# A nanobody interface with janus-B

The target was sex-regulated protein janus-B from Rhabditida.

Target sequence: MSLRNVPDVDIDPEGVFKYIMIKVTAKQTSEEKMIVRGYKHCKWHKNIFKQTEKEIGASFSLKCVGGGRIMHEPQKKSLFVYGYSQRYGPAKHEQTVNLLQKKYPEYKITYSYEGY

Starting nanobody, numbered sequentially along its chain: EVKLVESGGGLVQPGGSLRLSCAASGFISSIDRTGWYRQTPGKQRDLVADIFLFGYKSYGDSVKGRFTISRDNTKNTVYLQMNSLKPEDTAVYYCAAELSGDDDEDYWGQGTQVTVSS

This is the structural model for those sequences.
């Protein structure tokens, strides 16, 4: 399986939920990319990491590089990225916004380092 | 530690109104979400409404249009305005706070009784 087939962004379609940024490295090629994952059903940032490990399989090495929360309001076509993870520290929310904008090109996407 | 104290419960006739308060104290800067839950004997606690730090709100289907959640940050208090009350709304109402950290369980108040009866 190639790194290209790992989705760059997978987040819940609506609500406020925790998110993490993950560096994914293909073990065979050493290629790497950053991905965004966030789910309401994951109470803690580590739940997101463990779910992602199961989903993308052993061909990849994963490192969480930070987290936060996302407020996704599809009726307003907006995403708001904020907060941090106590376990993993803050993600670089600017990078998260850049990735989100590619998937949601018509959205207003903003961030803040305030809040949890 | 976060401490939550509910108030405002009581006995009310069908069609009446009550306003519940959830006052928070302690290390409140870590709260991202405050929610109201209700429980009848022998059943699980059901989410009634919640409010997040940056203003996102949600409601359970059975209360949508009748209940309103709000927050006064100067008093560190979250309110539940309950209008058009029905006998089915009779329950103990609990306030809960979710912190942003990975290692904390939710904090709960002790509850306040709401009884809707003719």
């Amino acid at each position: 399986m190639s790194l290209r087939n790992v989705p760059d962004v997978d987040i819940d379609p609506e609500g406020v939920f925790k998110y993490i940024m993950i560096k994914v490295t293909a073990k065979q090629t050493s290629e790497e990319k950053m991905i965004v994952r966030g789910y309401k059903h994951c109470k803690w940032h580590k739940n997101i990491f463990k779910q992602t490990e199961k989903e993308i399989g052993a061909s990849f090495s994963l490192k969480c590089v930070g987290g936060g929360r996302i407020m996704h309001e599809p009726q307003k076509k907006s995403l708001f990225v904020y907060g941090y993870s106590q376990r993993y520290g803050p993600a670089k929310h600017e990078q998260t916004v850049n990735l989100l904008q590619k998937k949601y090109p018509e959205y207003k996407i903003t961030y803040s380092y305030e809040g949890y | 530690e976060v401490k939550l104290v509910e108030s405002g419960g009581g006995l009310v006739q069908p069609g009446g109104s009550l306003r519940l308060s959830c006052a928070a104290s302690g290390f409140i800067s870590s709260i991202d979400r405050t929610g109201w839950y209700r429980q009848t004997p022998g059943k699980q606690r059901d989410l009634v409404a919640d409010i997040f730090l940056f203003g996102y709100k949600s409601y359970g289907d059975s209360v949508k249009g009748r209940f309103t959640i709000s927050r006064d940050n100067t008093k560190n208090t979250v309110y539940l305005q309950m209008n058009s009350l029905k006998p089915e709304d009779t329950a103990v109402y609990y306030c809960a706070a979710e912190l942003s950290g990975d290692d904390d369980e939710d904090y709960w108040g002790q509850g306040t009784q709401v009884t809707v009866s003719s």

All structures and binding outcomes described here were predicted by computer, and none was measured.

## The middle of CDR3

The first mutant, with alanine in place of the binder's Asp102, was compared with the starting design, and its predicted binding was judged better. Asp102 had made hydrogen bonds to the target's Trp44, His45, Ser85 and Arg87, whereas Ala102 bonded through its backbone to target Lys18. The binder's Asp103 picked up bonds to His45, and its Ser100 to the backbone of target Gly115. The loop seemed to have resettled, with the neighboring aspartate taking over part of the work. This mutant became the current lead.

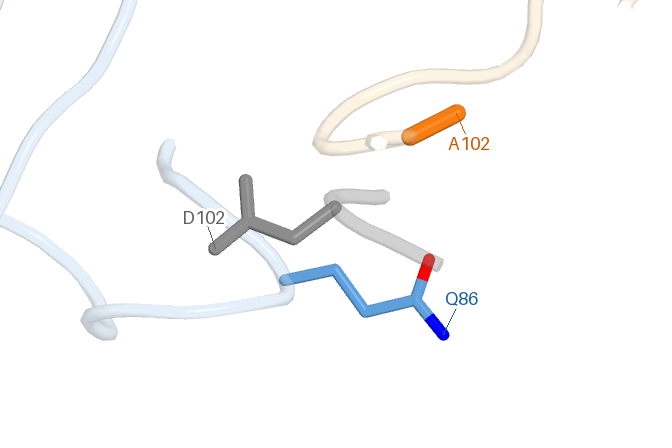
Alanine (orange) in place of Asp102 (gray), with target Gln86 (blue) and the old binder laid onto the new pose. Only one of the repeated predictions is pictured each time, with dashes for its possible hydrogen bonds; only those that persist from model to model count as bonds in the text.

For threonine in place of Leu99 together with glutamate in place of Gly101, the model expected binding to fall. Leu99 had only grazed target Arg69, and Thr99 grazed target Tyr116 instead. Glu101 lacked the backbone-to-backbone hydrogen bond that glycine had made with target Gln86, and the loop's bonds from Ser100 and Ala102 also disappeared. Either change could have reshaped the loop, and neither was kept.

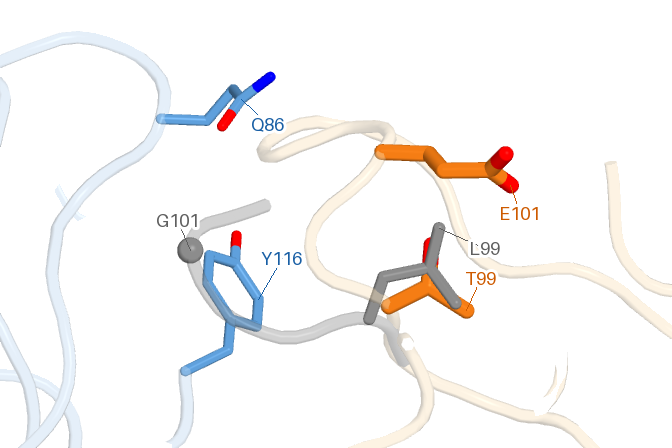
Threonine in place of Leu99 and glutamate in place of Gly101, with target Gln86 and Tyr116 and the old binder laid onto the new pose.

## CDR2, CDR1 and the ends of CDR3

Modeling suggested that, with lysine in place of Tyr56, the binder lost much of its affinity. The tyrosine had rested against the target's Gly15, Val16, Met71 and Glu73, while the mutant could not be placed reliably. A flexible, charged chain was probably a poor substitute for a broad ring on this partly nonpolar patch, even with Glu73 nearby. Tyr56 stayed.

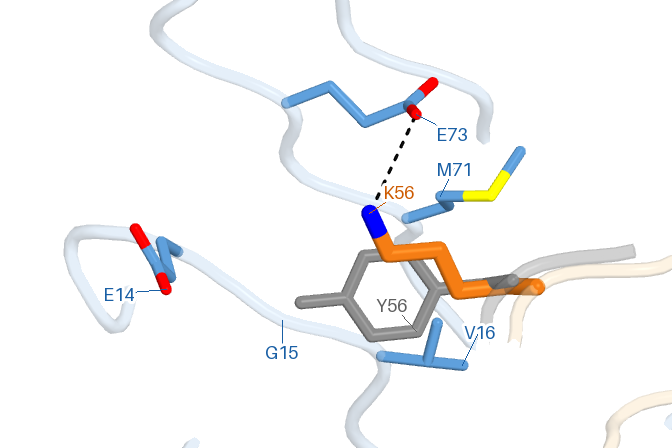
Lysine in place of Tyr56, with target Gly15, Val16, Met71 and Glu73.

Against the current lead, the mutant with tryptophan in place of Asp106 was judged far worse in predicted binding. Asp106 had formed a salt bridge with target Lys43, which a bulky, neutral ring cannot reproduce. No dependable binding arrangement emerged, and the aspartate was retained.

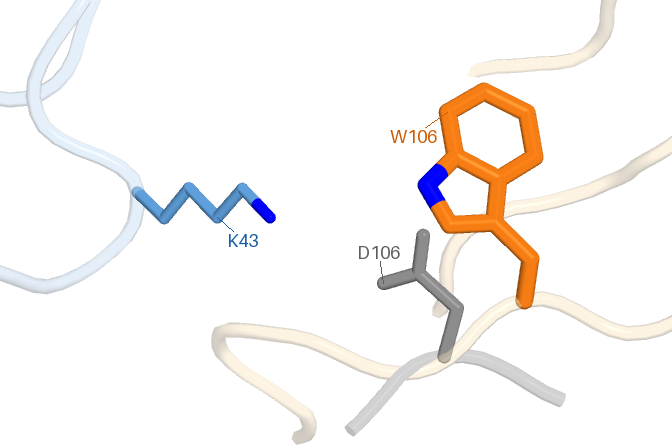
Tryptophan in place of Asp106, with target Lys43.

For alanine in place of Arg33, the model expected binding to weaken. Arg33 had made no lasting contact with the target, and alanine only brushed target Arg69. Elsewhere, the binder's Asp32, Ser100 and Gly101 lost hydrogen bonds, although Asp32 gained contact with target Tyr116 and binder Asp104 paired with target Arg87. The arginine may have helped indirectly by positioning the loops, and it remained.

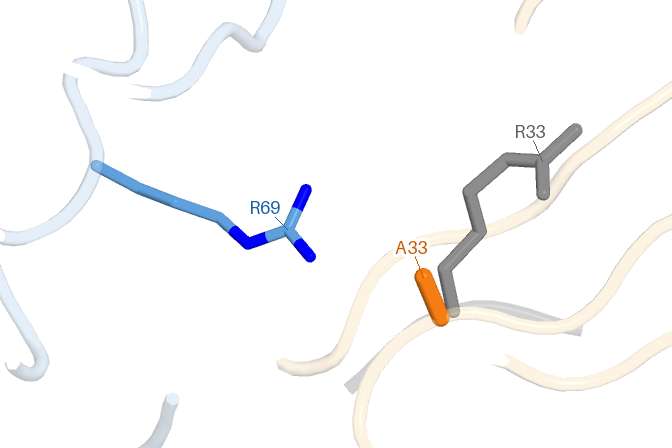
Alanine in place of Arg33, with target Arg69.

Modeling suggested that, with arginine in place of Phe54, the binder retained about the same affinity. Phenylalanine had lain against the target's Phe80 and Tyr82, and arginine kept only the Phe80 contact. A new salt bridge from binder Glu98 to target Lys43 and a backbone bond from binder Ser100 to target Arg69 may have compensated. The current lead was unchanged.

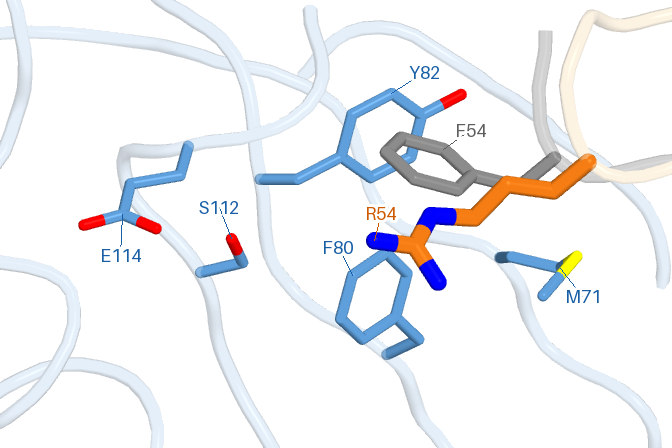
Arginine in place of Phe54, with target Met71, Phe80, Tyr82 and Glu114.

The mutant with methionine in place of Phe54 was judged worse than the current lead in predicted binding. Methionine scarcely reached target Phe80 and gave up the packing against Tyr82. The bridge from binder Glu98 to target Lys43 appeared here too, so it was evidently not enough alone. A flat group, which phenylalanine and arginine both offer, may have suited this aromatic surface better. Methionine was set aside.

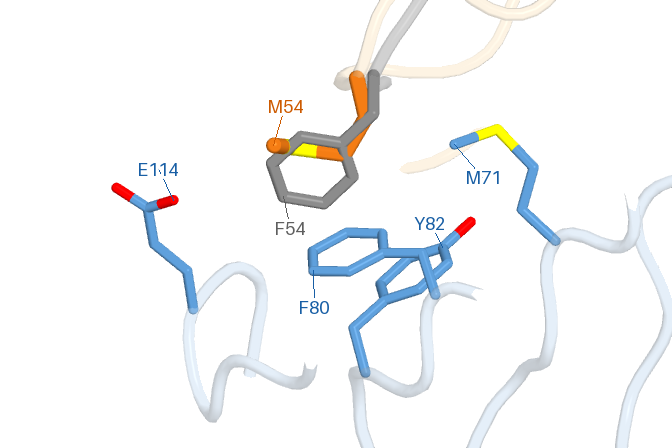
Methionine in place of Phe54, with target Met71, Phe80, Tyr82 and Glu114.

For tryptophan in place of Glu98 along with serine in place of Ala102, the model expected binding to fall steeply. Glu98 had formed salt bridges with the target's Lys18 and Arg69, and the backbone of Ala102 had bonded to Lys18. The mutant had no reliable position on the target. Losing the acid was a plausible cause, but the changes were not separated, and both were dropped.

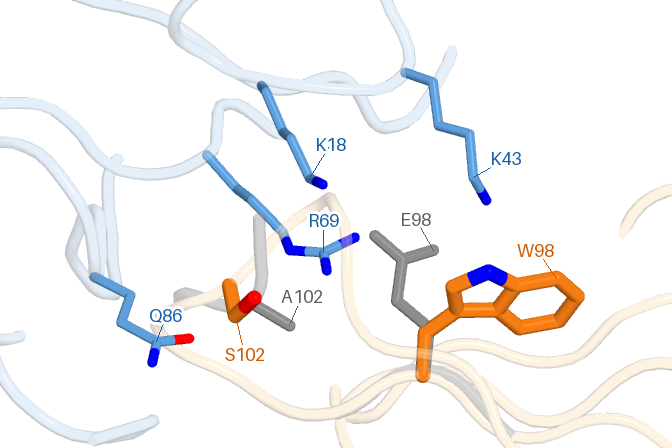
Tryptophan in place of Glu98 and serine in place of Ala102, laid onto the earlier pose, with target Lys18, Lys43, Arg69 and Gln86.

Modeling suggested that, with aspartate in place of Glu98, the binder lost affinity. The shorter acid kept the salt bridge to target Arg69 but not the one to Lys18, and hydrogen bonds from binder Ser100 and Gly101 were lost. Since the charge was the same, reach appeared to matter as well. Glu98 stayed.

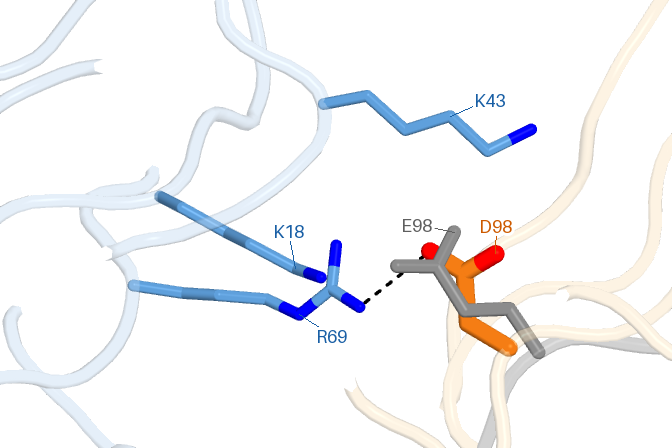
Aspartate in place of Glu98, with target Lys18, Lys43 and Arg69.

With tryptophan in place of Phe54, predicted binding was judged far worse than that of the current lead. Where phenylalanine had settled against target Phe80 and Tyr82, this mutant gave no trustworthy complex to inspect. If the site preferred a flat group, the double ring was perhaps too large and rigid for it. Phe54 was kept.

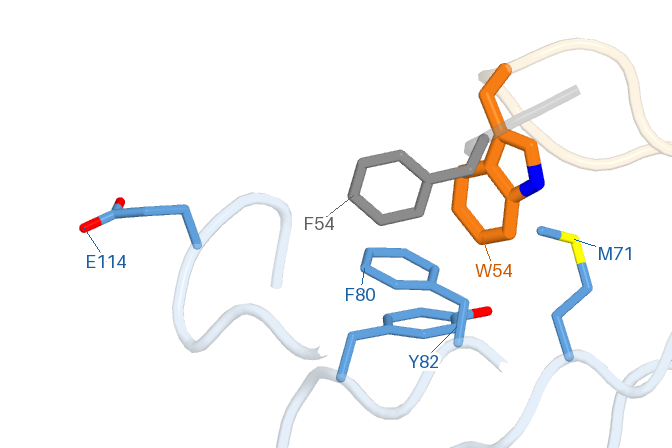
Tryptophan in place of Phe54, with target Met71, Phe80, Tyr82 and Glu114.

For arginine in place of Leu53, the model expected binding to rise sharply. Leucine had packed against target Gly115, which arginine only skimmed, so the local contacts did not explain the gain. Elsewhere, binder Glu98 added a salt bridge to target Lys43 and binder Ser100 a backbone bond to target Arg69, but both had also appeared with arginine at position 54, without net benefit. Attraction to nearby target Glu114 was possible, though no salt bridge was seen. This mutant became the current lead.

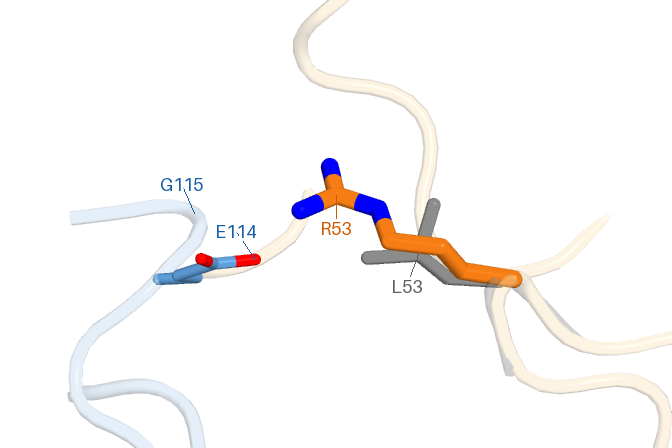
Arginine in place of Leu53, with target Glu114 and Gly115.

## Along CDR3

Modeling suggested that, with threonine in place of Gly101, the binder lost a great deal of affinity. Threonine leaned on target Tyr84 but gave up the backbone bond to target Gln86, and binder Asp103 stopped packing against target Arg87. The same bond had vanished in the mutant carrying Glu101, suggesting that glycine allowed a backbone shape that larger residues resisted. Gly101 remained.

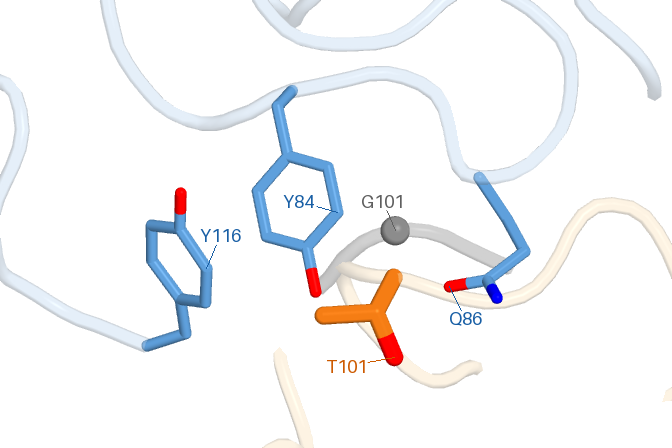
Threonine in place of Gly101, with target Tyr84, Gln86 and Tyr116.

The mutant with isoleucine in place of Ser100 and asparagine in place of Asp104 was judged better than the current lead in predicted binding. Ile100 kept the backbone bond to target Arg69 and traded serine's hydrogen bond to Gly115 for packing against the target's Tyr82, Gly83, Tyr84 and Gly115. Position 104 stayed peripheral, brushing target Trp44 and now also Gln86. The added nonpolar contact offered a plausible explanation, but neither change was tested alone. Both were carried into the current lead.

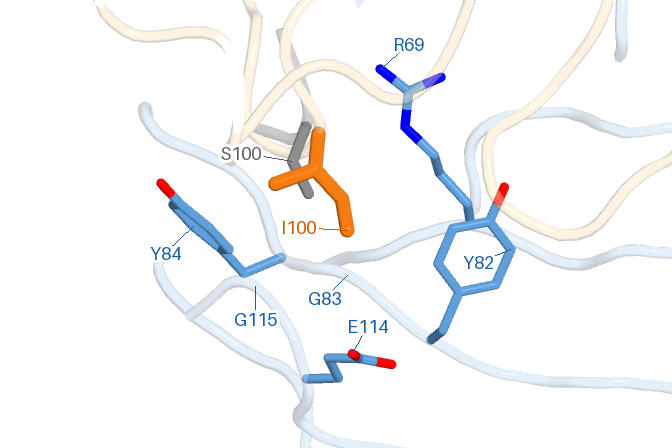
Isoleucine in place of Ser100, with target Arg69, Tyr82, Gly83, Tyr84 and Gly115.

For tryptophan in place of Glu98 combined with valine in place of Ala102, the model expected a large drop in binding. Glu98 had by now bridged the target's Lys18, Lys43 and Arg69, while Ala102 made only glancing contacts. The mutant could not be positioned with confidence. Removing the acid from this basic cluster was again a likely cause, though valine could have contributed. Neither change was adopted.

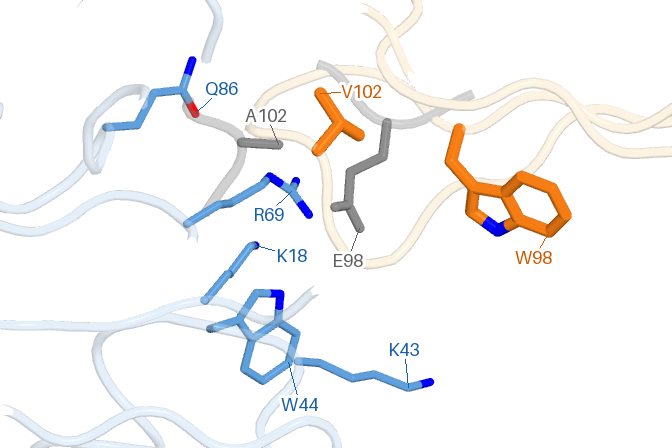
Tryptophan in place of Glu98 and valine in place of Ala102, with target Lys18, Lys43, Trp44, Arg69 and Gln86.

Modeling suggested that, with isoleucine in place of Asp103, the binder lost much of its affinity. The aspartate had hydrogen-bonded to the target's backbone at His45, Gln86 and Arg87, and to the side chains of His45 and Ser85. Isoleucine, whose side chain cannot make such bonds, merely rested against Gln86. This polar site appeared to need a hydrogen-bond acceptor, and Asp103 was retained.

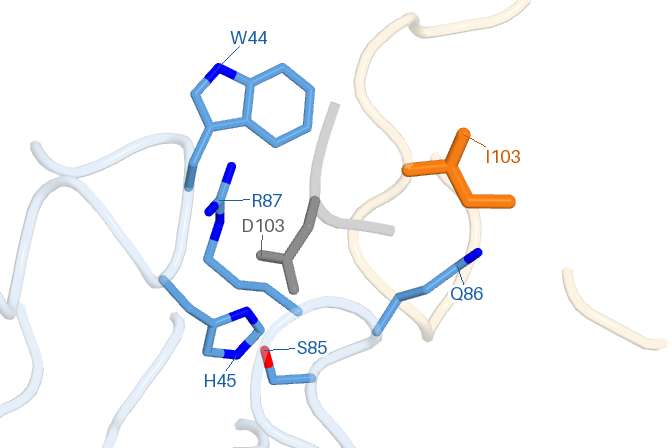
Isoleucine in place of Asp103, with target Trp44, His45, Ser85, Gln86 and Arg87.

With isoleucine in place of Glu105, predicted binding was judged far worse than that of the current lead. Glutamate had only grazed target Trp44, and isoleucine made no lasting contact. However, binder Asp103 lost its packing against target His45 and its bonds to Ser85 and Gln86, and instead met target Lys18 and Trp44. The harm therefore seemed to come from a rearranged loop. Glu105 stayed.

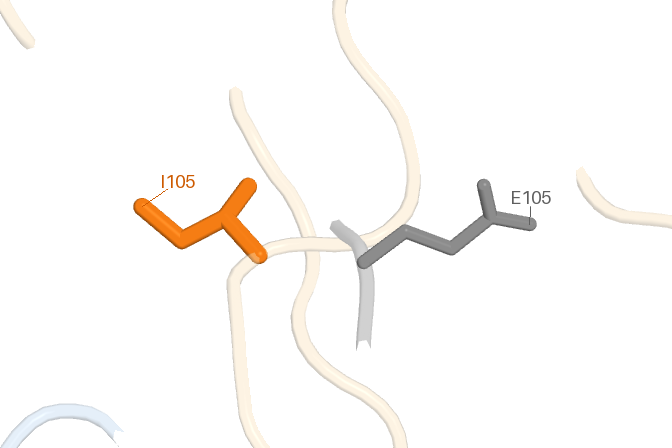
Isoleucine in place of Glu105, with the old binder laid onto the new pose and no target residue close enough to draw.

For isoleucine in place of Glu98, the model expected binding to fall sharply. A hydrocarbon side chain could not replace the salt bridges to the target's Lys18, Lys43 and Arg69, and no convincing complex emerged. Made alone, this change supported the importance of the acid suggested by the tryptophan double mutants. It was not kept.

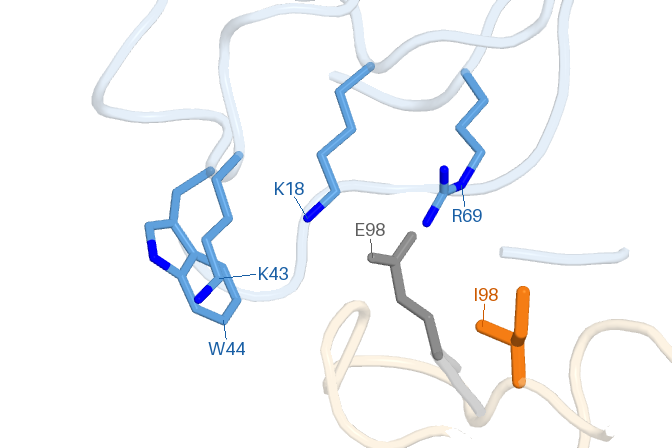
Isoleucine in place of Glu98, with target Lys18, Lys43, Trp44 and Arg69.

## The whole interface

The best-ranked design of the series carried Arg53, Ile100, Ala102 and Asn104. Its predicted binding was far better than that of the start, and its interface was modeled with confidence.

Final sequence: EVKLVESGGGLVQPGGSLRLSCAASGFISSIDRTGWYRQTPGKQRDLVADIFRFGYKSYGDSVKGRFTISRDNTKNTVYLQMNSLKPEDTAVYYCAAELIGADNEDYWGQGTQVTVSS

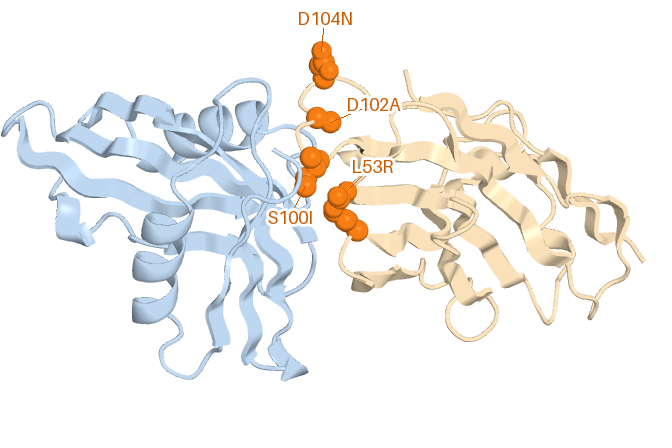
The final complex, with the target pale blue, the binder pale orange and the side chains that differ from the start as orange spheres.

The predictions favored a binder that met the target's basic residues with well-placed acids: glutamate at position 98, long enough to span target Lys18, Lys43 and Arg69, and aspartate at 106, facing Lys43. They also favored glycine at 101 and aspartate at 103 for hydrogen bonding around target His45 and Gln86, with alanine rather than another aspartate between them. Isoleucine at 100, against target Tyr82 and Tyr84, was favored in combination with asparagine at 104.

In CDR2, the predictions favored tyrosine at 56 over target Val16 and Met71, phenylalanine or arginine at 54 against target Phe80, and arginine rather than leucine at 53. The binder's Asp32 and Phe52 also sat in the interface but were never varied.

The changes to avoid, by these predictions, were hydrophobic replacements for the acids at 98, 103, 105 and 106, a shorter acid at 98, a larger residue at 101, lysine at 56, and methionine or tryptophan at 54. The binder's Arg33 and Glu105 were also worth preserving despite having little direct contact, probably because they helped hold the binding loops in shape.